Scientist: The target is a bacterial PD(D/E)XK endonuclease domain-containing protein: MGLTGEYAVASELCKRGYYAQLTLGNHKKTDLIVEYPLTESERRLFRVSVKSKTGRTWPKVTGIWEKGDLLVFVDFHKKLDDERPDFYVLNVKAWKKVARALQKTKNNGAKIDTTNTLHWEGWYGCSVGVEDVKHCKDSWPNERLRARRHKSRQLD

The starting design is an 87-residue minibinder: QNYVLRIEVADPDDLDAAAERVRRVLAELRRPGSRSIRVGGTTIPSPRLVLEDDDDDDDIYLALVFPEDASPEEALDAYDEIRRRLR

Folding the sequences together gives this model.
């Protein structure tokens, strides 16, 4: 089911004009590499982590922390073969808010590390439910549409 | 195509110090007498360091620009090593 979710997210991003590709198995850092043009010669490169479920929750979720990276939750729970999954799309800012809310509802002393991942002794990552992320449903990025206004200044 | 990756900085109000730390890491990775860096078993041209404006939140970010000789995977591998050394 994990690979199915990755292709589903890649399809949604490609539909929206992004260049999305799955990483090969030994690249442990991300599920998708995604690009879009900034200028005629420069492309933004960012990563997408994908979590899929067929049950009620996404288990052992770890965070994202790099500006521009995305965490996408894919829900196949109770979906028929001819139905599309639901997607919940979070940037780092949105994930930080969710992680803080989950920390408050856990009664186990969970802490949040520099990767925005909940942890406590003997446990790393957290369970996420649809109610925790429903406010991010279909919140796909639009940076490609705004890249025309890209400005940069070389430091070296 | 040149690949551009943003660097998350601990204190966005101190971009000059953050840029200097990045320059030191690039110098550590640089091959002697070369404009290339070596990451793992791969040699690629050293990325350029730039400031970018973000239209959405008026913030200024550091970013690395990898020349078109680097593949996306090579750029990401180098980016990850640079970030590891910055921590």
């Amino acid at each position: 089911m994990g690979l199915t979710g990755e292709y589903a997210v890649a399809s949604e991003l490609c539909k929206r004009g992004y260049y999305a590709q799955l990483t090969l198995g030994n690249h442990k850092k991300t599920d998708l590499i995604v690009e879009y043009p900034l200028t005629e010669s420069e492309r933004r490169l960012f990563r997408v982590s994908v979590k899929s479920k067929t049950g009620r929750t996404w288990p052992k979720v770890t965070g994202i922390w790099e500006k521009g990276d995305l965490l996408v939750f894919v829900d196949f729970h109770k979906k028929l073969d001819d139905e599309r999954p639901d997607f919940y799309v979070l940037n780092v800012k949105a994930w930080k808010k969710v992680a803080r809310a989950l920390q408050k509802t856990k009664n186990n002393g969970a802490k949040i590390d520099t990767t925005n991942t909940l942890h406590w002794e003997g446990w790393y990552g957290c369970s996420v439910g649809v109610e925790d992320v429903k406010h991010c449903k279909d919140s796909w990025p639009n940076e490609r549409l705004r890249a025309r206004r890209h400005k940069s200044r070389q430091l070296d | 195509q040149n690949y551009v990756l943003r660097i998350e900085v601990a204190d966005p109000d101190d971009l000059d110090a953050a840029a200097e730390r990045v320059r030191r890491v690039l110098a550590e990775l640089r091959r002697p007498g070369s404009r290339s860096i070596r990451v793992g078993g791969t040699t690629i041209p050293s990325p350029r360091l730039v400031l970018e404006d973000d239209d959405d939140d008026d913030d200024i970010y550091l970013a690395l620009v990898f020349p078109e000789d680097a593949s996306p995977e090579e750029a990401l591998d180098a980016y990850d090593e640079i970030r590891r050394r910055l921590r």

Where does it sit?

Colleague: Its first strand pairs with the target's strand around R43 and L45. Its second helix covers the target's I33, L45 and R47, while its fourth strand follows the target's tail into an acidic loop facing the target's K67 and R146. These structures and binding effects, however believable, are computed rather than measured.

Scientist: The binder's R6, in the first strand, lies against the target's like-charged R44 and K67. Its D80, in the second helix, forms salt bridges with K29 and R47. Is it improved by R6Y+D80N?

Colleague: It appears not; predicted binding worsens sharply, and the start remains the working design. No reliable pose emerges, so neither mutation can be singled out.

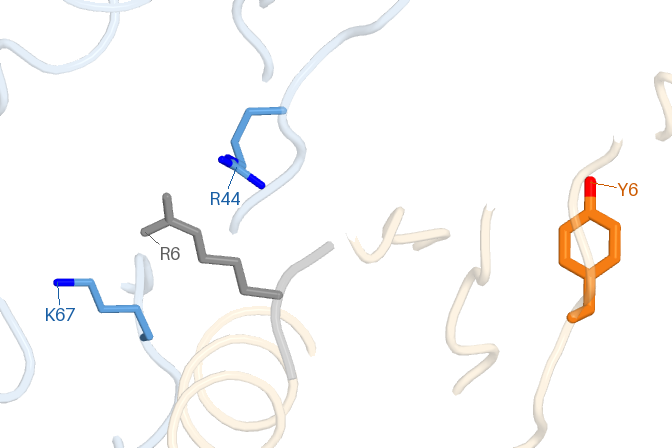
R6Y laid onto the earlier pose beside R44 and K67, with the old side chain gray, the new orange and target residues blue. In every panel, a dashed line is a polar contact in that particular model; the text follows the consensus of the predictions, so the two can differ.

Scientist: Fourth-strand L49 touches the target's L155 and pairs with its backbone. Predict the outcome of L49F on complex formation.

Colleague: It is predicted to be essentially unaffected, so L49 stays. Phenylalanine loses the backbone bond but still meets L155, suggesting either hydrophobic side chain serves.

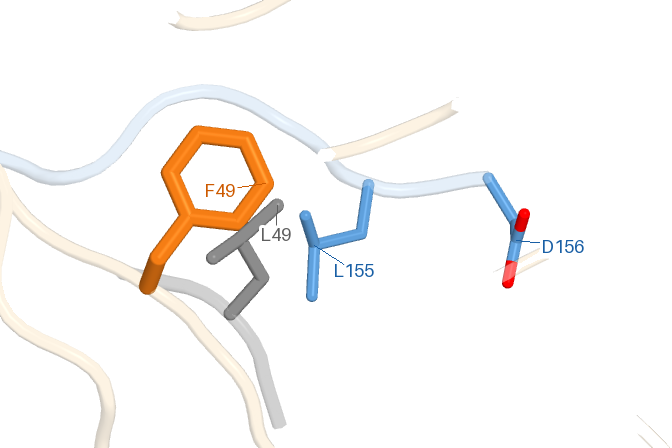
L49F with the target's L155 and D156.

Scientist: Fourth-strand D53 bonds to the target's K151 backbone, and second-helix L76 rests on I33, L45 and R47. True or false: D53I+L76R changes binding very little.

Colleague: False; predicted binding deteriorates. I53 preserves the backbone bond. R76 finds salt bridges with the target's E66 and D69, but leaves I33 and L45 and brings positive charge beside R47, probably a poor trade.

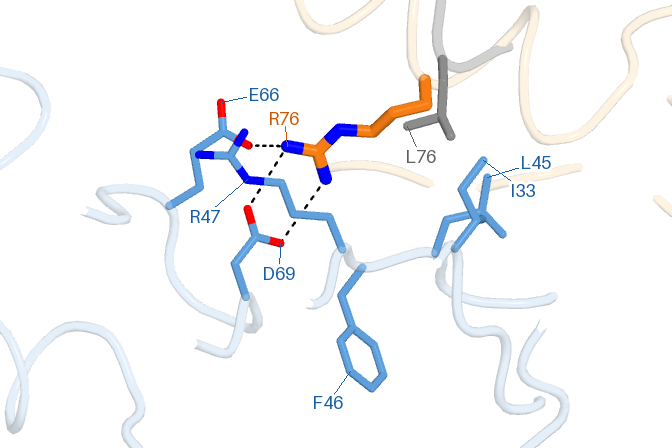
L76R with the target's I33, L45, R47, E66 and D69.

Scientist: First-strand N2 pairs with the target's S41 and R43 backbones and touches E42. Loop residue D55 touches R149. Would you keep N2R+D55P or drop it?

Colleague: Keep it; predicted binding improves, making this the working design. R2 adds a hydrogen bond to S41 and a salt bridge with E42, though the binder's R48 loses its own. P55 still touches R149 and may stiffen the loop. Either mutation could be responsible.

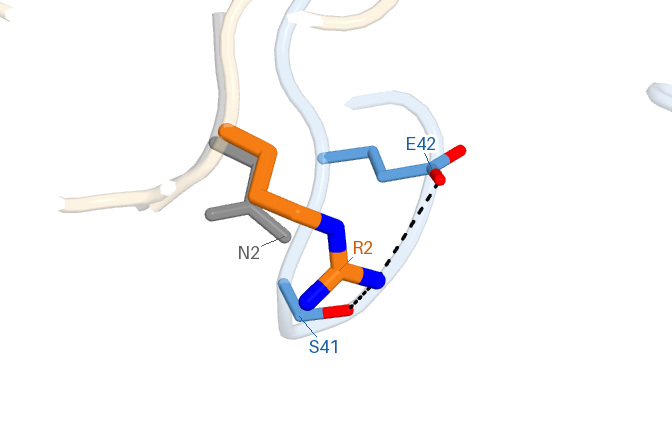
N2R with the target's S41 and E42.

Scientist: First-strand Y3 hydrogen-bonds to the target's E35 and lies across R43 and L45. Loop residue E8 touches K67 and pairs with K96. Does Y3H+E8L weaken or strengthen binding?

Colleague: It weakens it greatly in the model. H3 retains only L45, and L8 has no lasting partner. Histidine is probably too short to reach E35, and leucine cannot complement lysine's charge.

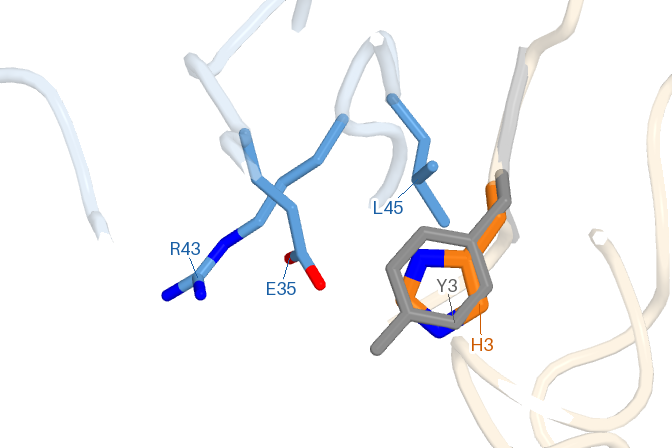
Y3H with the target's E35, R43 and L45.

Scientist: Fourth-strand L51 bonds to the target's R153 backbone and touches L155. Up, down, or flat: binding after L51A?

Colleague: Flat, by prediction, so L51 stays. Alanine keeps the backbone bond and touches both residues, so leucine's bulk seems dispensable.

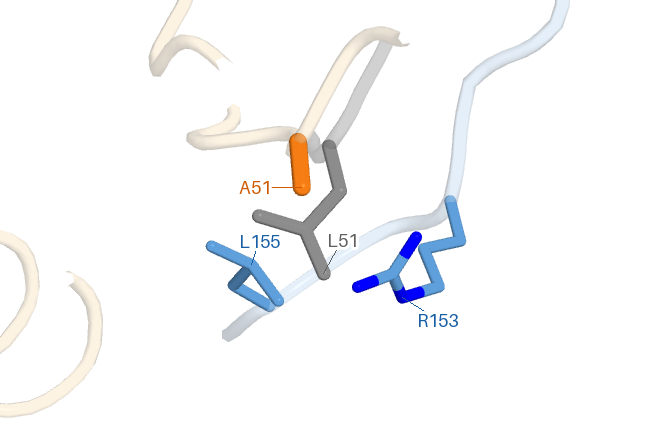
L51A with the target's R153 and L155.

Scientist: Our R2 hydrogen-bonds to the target's S41 and forms a salt bridge with E42. Is the binder improved by R2Q?

Colleague: It appears not; predicted binding barely changes, and R2 remains. Glutamine loses those side-chain bonds but preserves the strand pairing, while the binder's R48 reclaims E42, perhaps compensating.

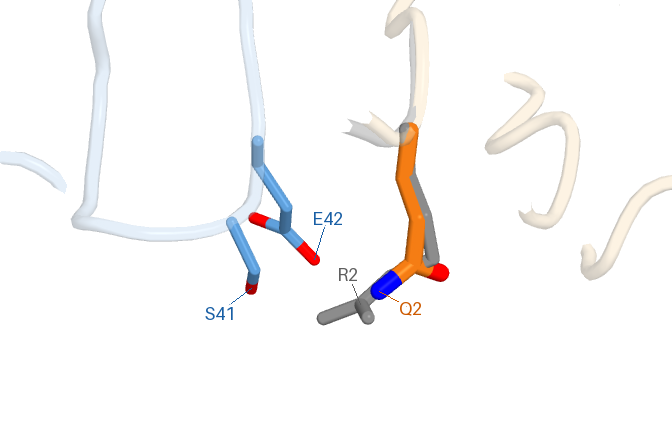
R2Q with the target's S41 and E42.

Scientist: R6 touches the target's R44 and K67, and L76 covers I33, L45 and R47. Predict the outcome of R6Q+L76F.

Colleague: Complex formation is predicted to be favoured, and this becomes the working design. Q6 keeps its neighbours without the charge repulsion, while F76 also reaches the target's F46. Charge relief and fuller hydrophobic packing could each contribute.

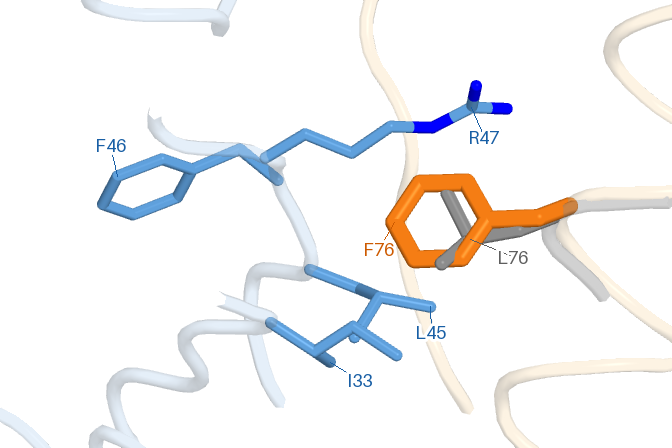
L76F with the target's I33, L45, F46 and R47.

Scientist: Second-helix R83 forms a salt bridge with the target's E66. True or false: R83A changes binding very little.

Colleague: True, as modelled, so R83 stays. Alanine only grazes E66, suggesting that bridge contributes little.

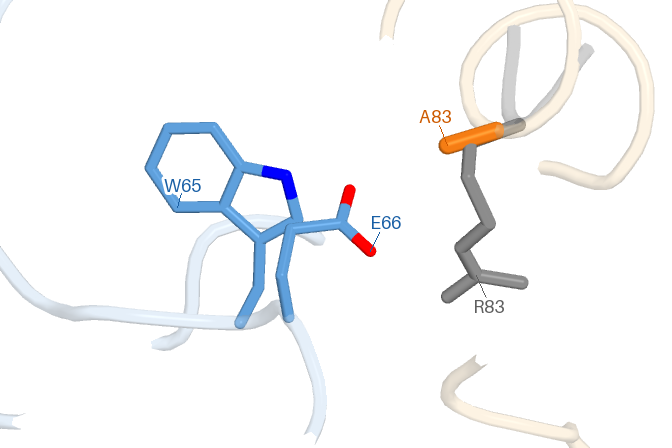
R83A with the target's W65 and E66.

Scientist: First-strand V4 touches the target's L38, E42 and R43, and pairs with the R43 and L45 backbones. Keep V4W or drop it?

Colleague: Drop it; predicted binding suffers. Tryptophan retains those contacts, hydrogen-bonds to E42 and reaches H150 and S152, but the binder's V50 loses S152. The large ring may crowd the target's tail despite touching more.

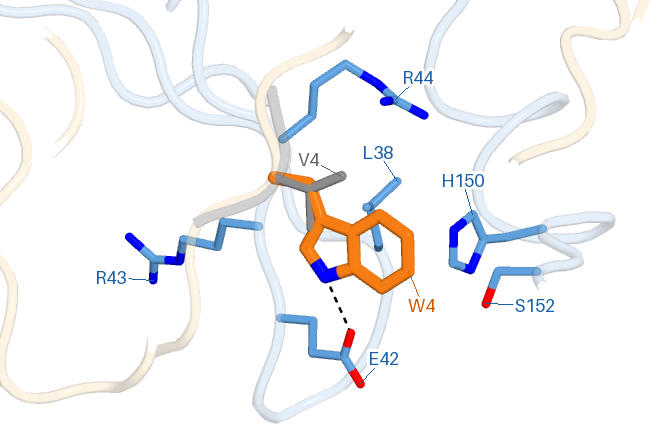
V4W with the target's L38, E42, R43, H150 and S152.

Scientist: Fourth-strand E52 forms a salt bridge with the target's R44 and a hydrogen bond with H150. Second-helix A75 grazes L45. Does E52K+A75F weaken or strengthen binding?

Colleague: It is predicted to weaken it severely. K52 switches to the target's E42 and S152, F75 settles against L45, and the binder's Y3 loses its E35 hydrogen bond. Reversing the charge beside R44 is a likely cost, though F75 may share the blame.

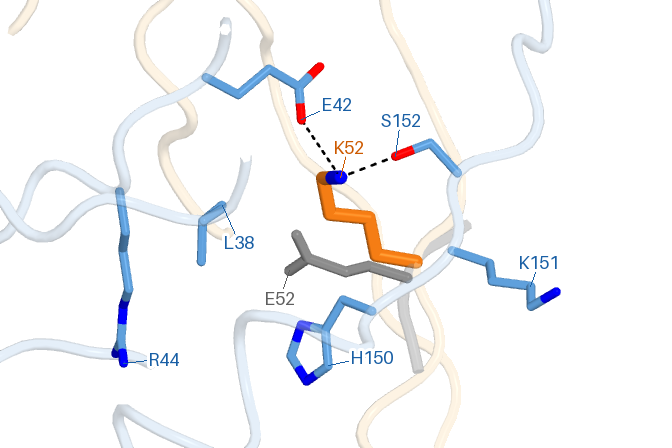
E52K with the target's E42, R44, H150 and S152.

Scientist: First-strand L5 rests on the target's L45, and E52 holds R44 and H150. Up, down, or flat after L5A+E52L?

Colleague: Far down, by prediction. A5 scarcely reaches L45, while L52 touches H150 and S152 without the salt bridge or hydrogen bond. Y3's bond to the target's E35 goes again. Both replacements of E52 point toward needing an acid, though neither is isolated.

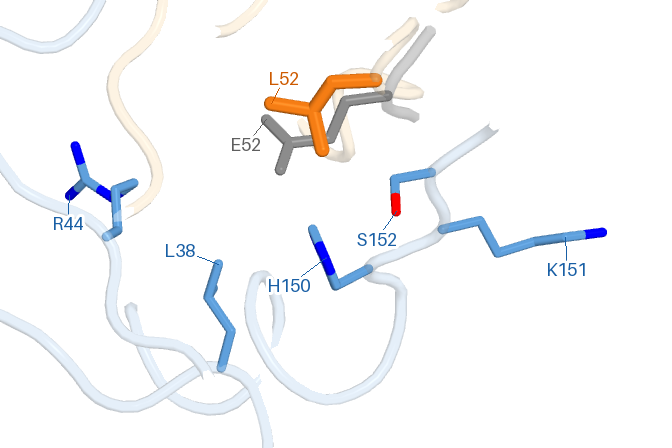
E52L with the target's R44, H150 and S152.

Scientist: E8 engages the target's K67 and K96, and F76 covers I33, L45, F46 and R47. Is the binder improved by E8Q+F76R?

Colleague: It appears not; predicted binding worsens greatly. Q8 exchanges its lysine partners for a backbone hydrogen bond to E66. R76 pairs with D69 but again abandons the hydrophobic patch and sits against R47. Both losses plausibly matter.

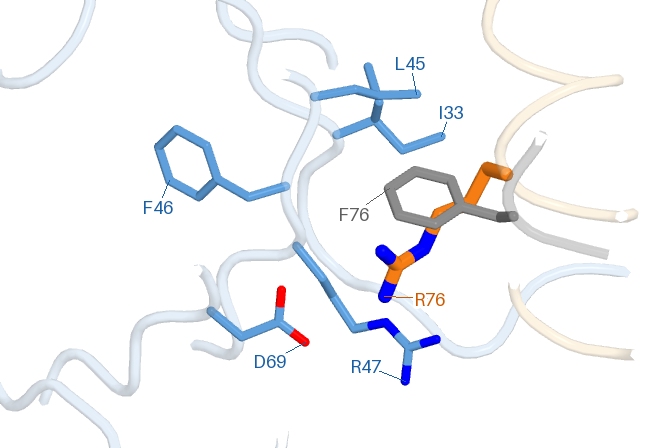
F76R with the target's I33, L45, F46, R47 and D69.

Scientist: Neither loop residue A10 nor first-helix D16 has a lasting target contact. Predict the outcome of A10P+D16E.

Colleague: Complex formation is predicted to be favoured, giving a new working design. Neither replacement holds the target, so their contacts don't explain it. Proline may steady the loop, and glutamate generally suits helices better than aspartate.

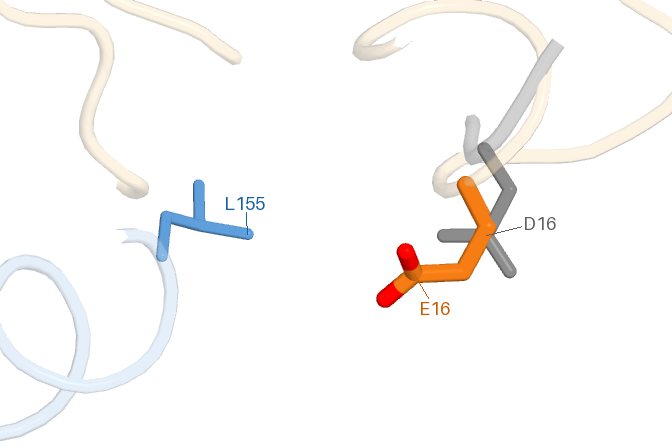
D16E with the target's L155.

Scientist: The binder's terminal Q1 hydrogen-bonds to the target's R43 and E40 backbone, while Y3 engages E35, R43 and L45. True or false: Q1L+Y3Q changes binding very little.

Colleague: False; predicted binding deteriorates badly. L1 touches S41 and R43 without hydrogen bonds, and Q3, like histidine earlier, keeps only L45. Tyrosine's ring and hydroxyl seem valuable, although Q1L may also cost something.

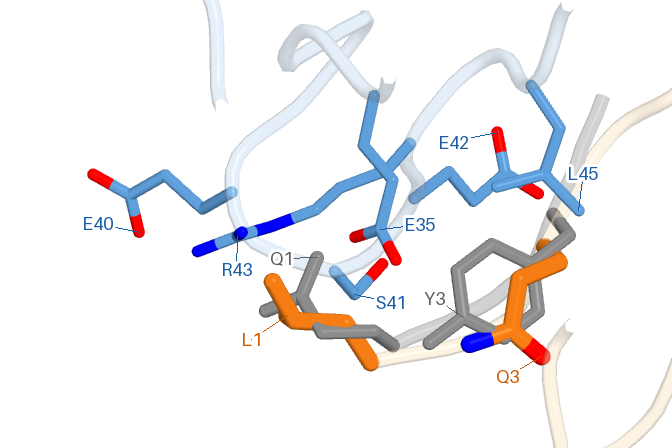
Q1L+Y3Q with the target's E35, E40, S41, R43 and L45.

Scientist: F76 covers the target's I33, L45, F46 and R47, and R83 pairs with E66. Keep F76L+R83V or drop it?

Colleague: Drop it; predicted binding suffers. L76 picks up H27 but loses F46, and V83 touches E66 without a salt bridge. Since R83A changed little, the missing ring is the likelier cause.

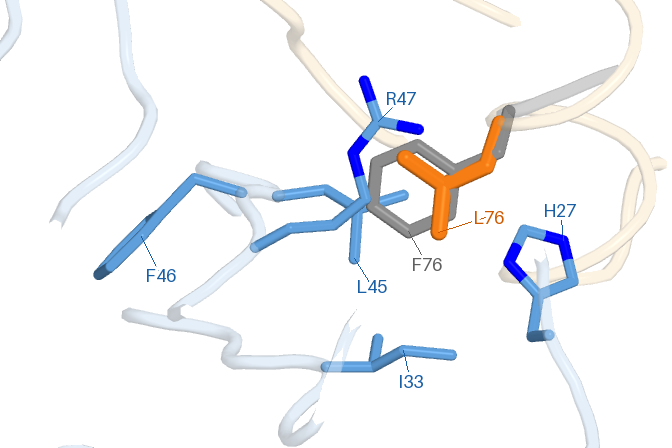
F76L with the target's H27, I33, L45, F46 and R47.

Scientist: First-helix A18 makes no lasting contact with the target. Does A18G weaken or strengthen binding?

Colleague: It strengthens it in the model, so this becomes the working design. G18 makes no steady contact either. Elsewhere, Q6 gains the target's G68, while E8 loses K67 and L51 loses L155. These shifts don't explain the gain, and glycine usually destabilises helices.

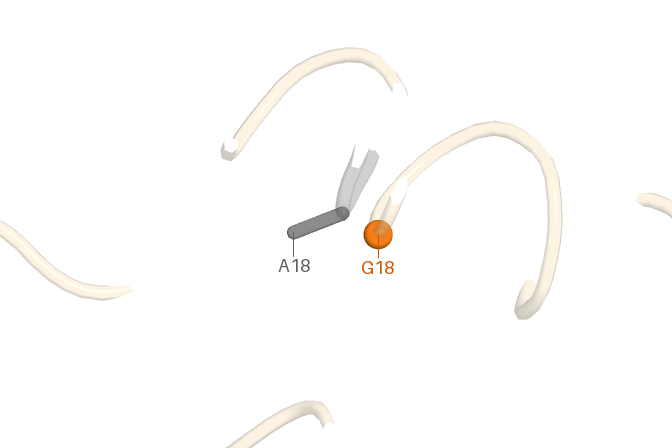
A18G, with no target residue close enough to draw.

Scientist: Which design is best overall?

Colleague: That one, carrying N2R+R6Q+A10P+D16E+A18G+D55P+L76F. Its interface is confidently modelled, and it is predicted to bind far better than the start: QRYVLQIEVPDPDDLEAGAERVRRVLAELRRPGSRSIRVGGTTIPSPRLVLEDDPDDDDIYLALVFPEDASPEEAFDAYDEIRRRLR

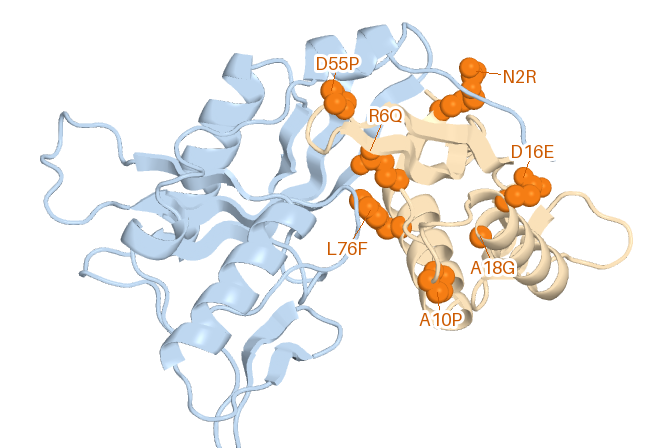
The final complex, target pale blue and binder pale orange, with side chains that differ from the start as orange spheres.

Scientist: What does this target want from a binder?

Colleague: The predictions favour a first strand paired with the target's S41, R43 and L45. Along it, they favour the binder's Y3 reaching E35, a compact valine at 4, leucine at 5 against L45, and neutral glutamine at 6 near K67. Position 76 does best with phenylalanine over the target's I33, L45 and F46.

Acids suit the target's basic residues: E8 for K96, E52 apparently for R44, and D54, D56 and D57 around K67 and R146. Binder positions 2, 49, 51 and 83 tolerate the substitutions tried, while P10, E16 and G18 seem to act indirectly, if each acts at all.

The predictions argue against tryptophan at 4, arginine at 76, replacing Y3 with something smaller, and removing the acids at 8 or 52. Only the first of those is isolated; the rest are inferences from paired mutations.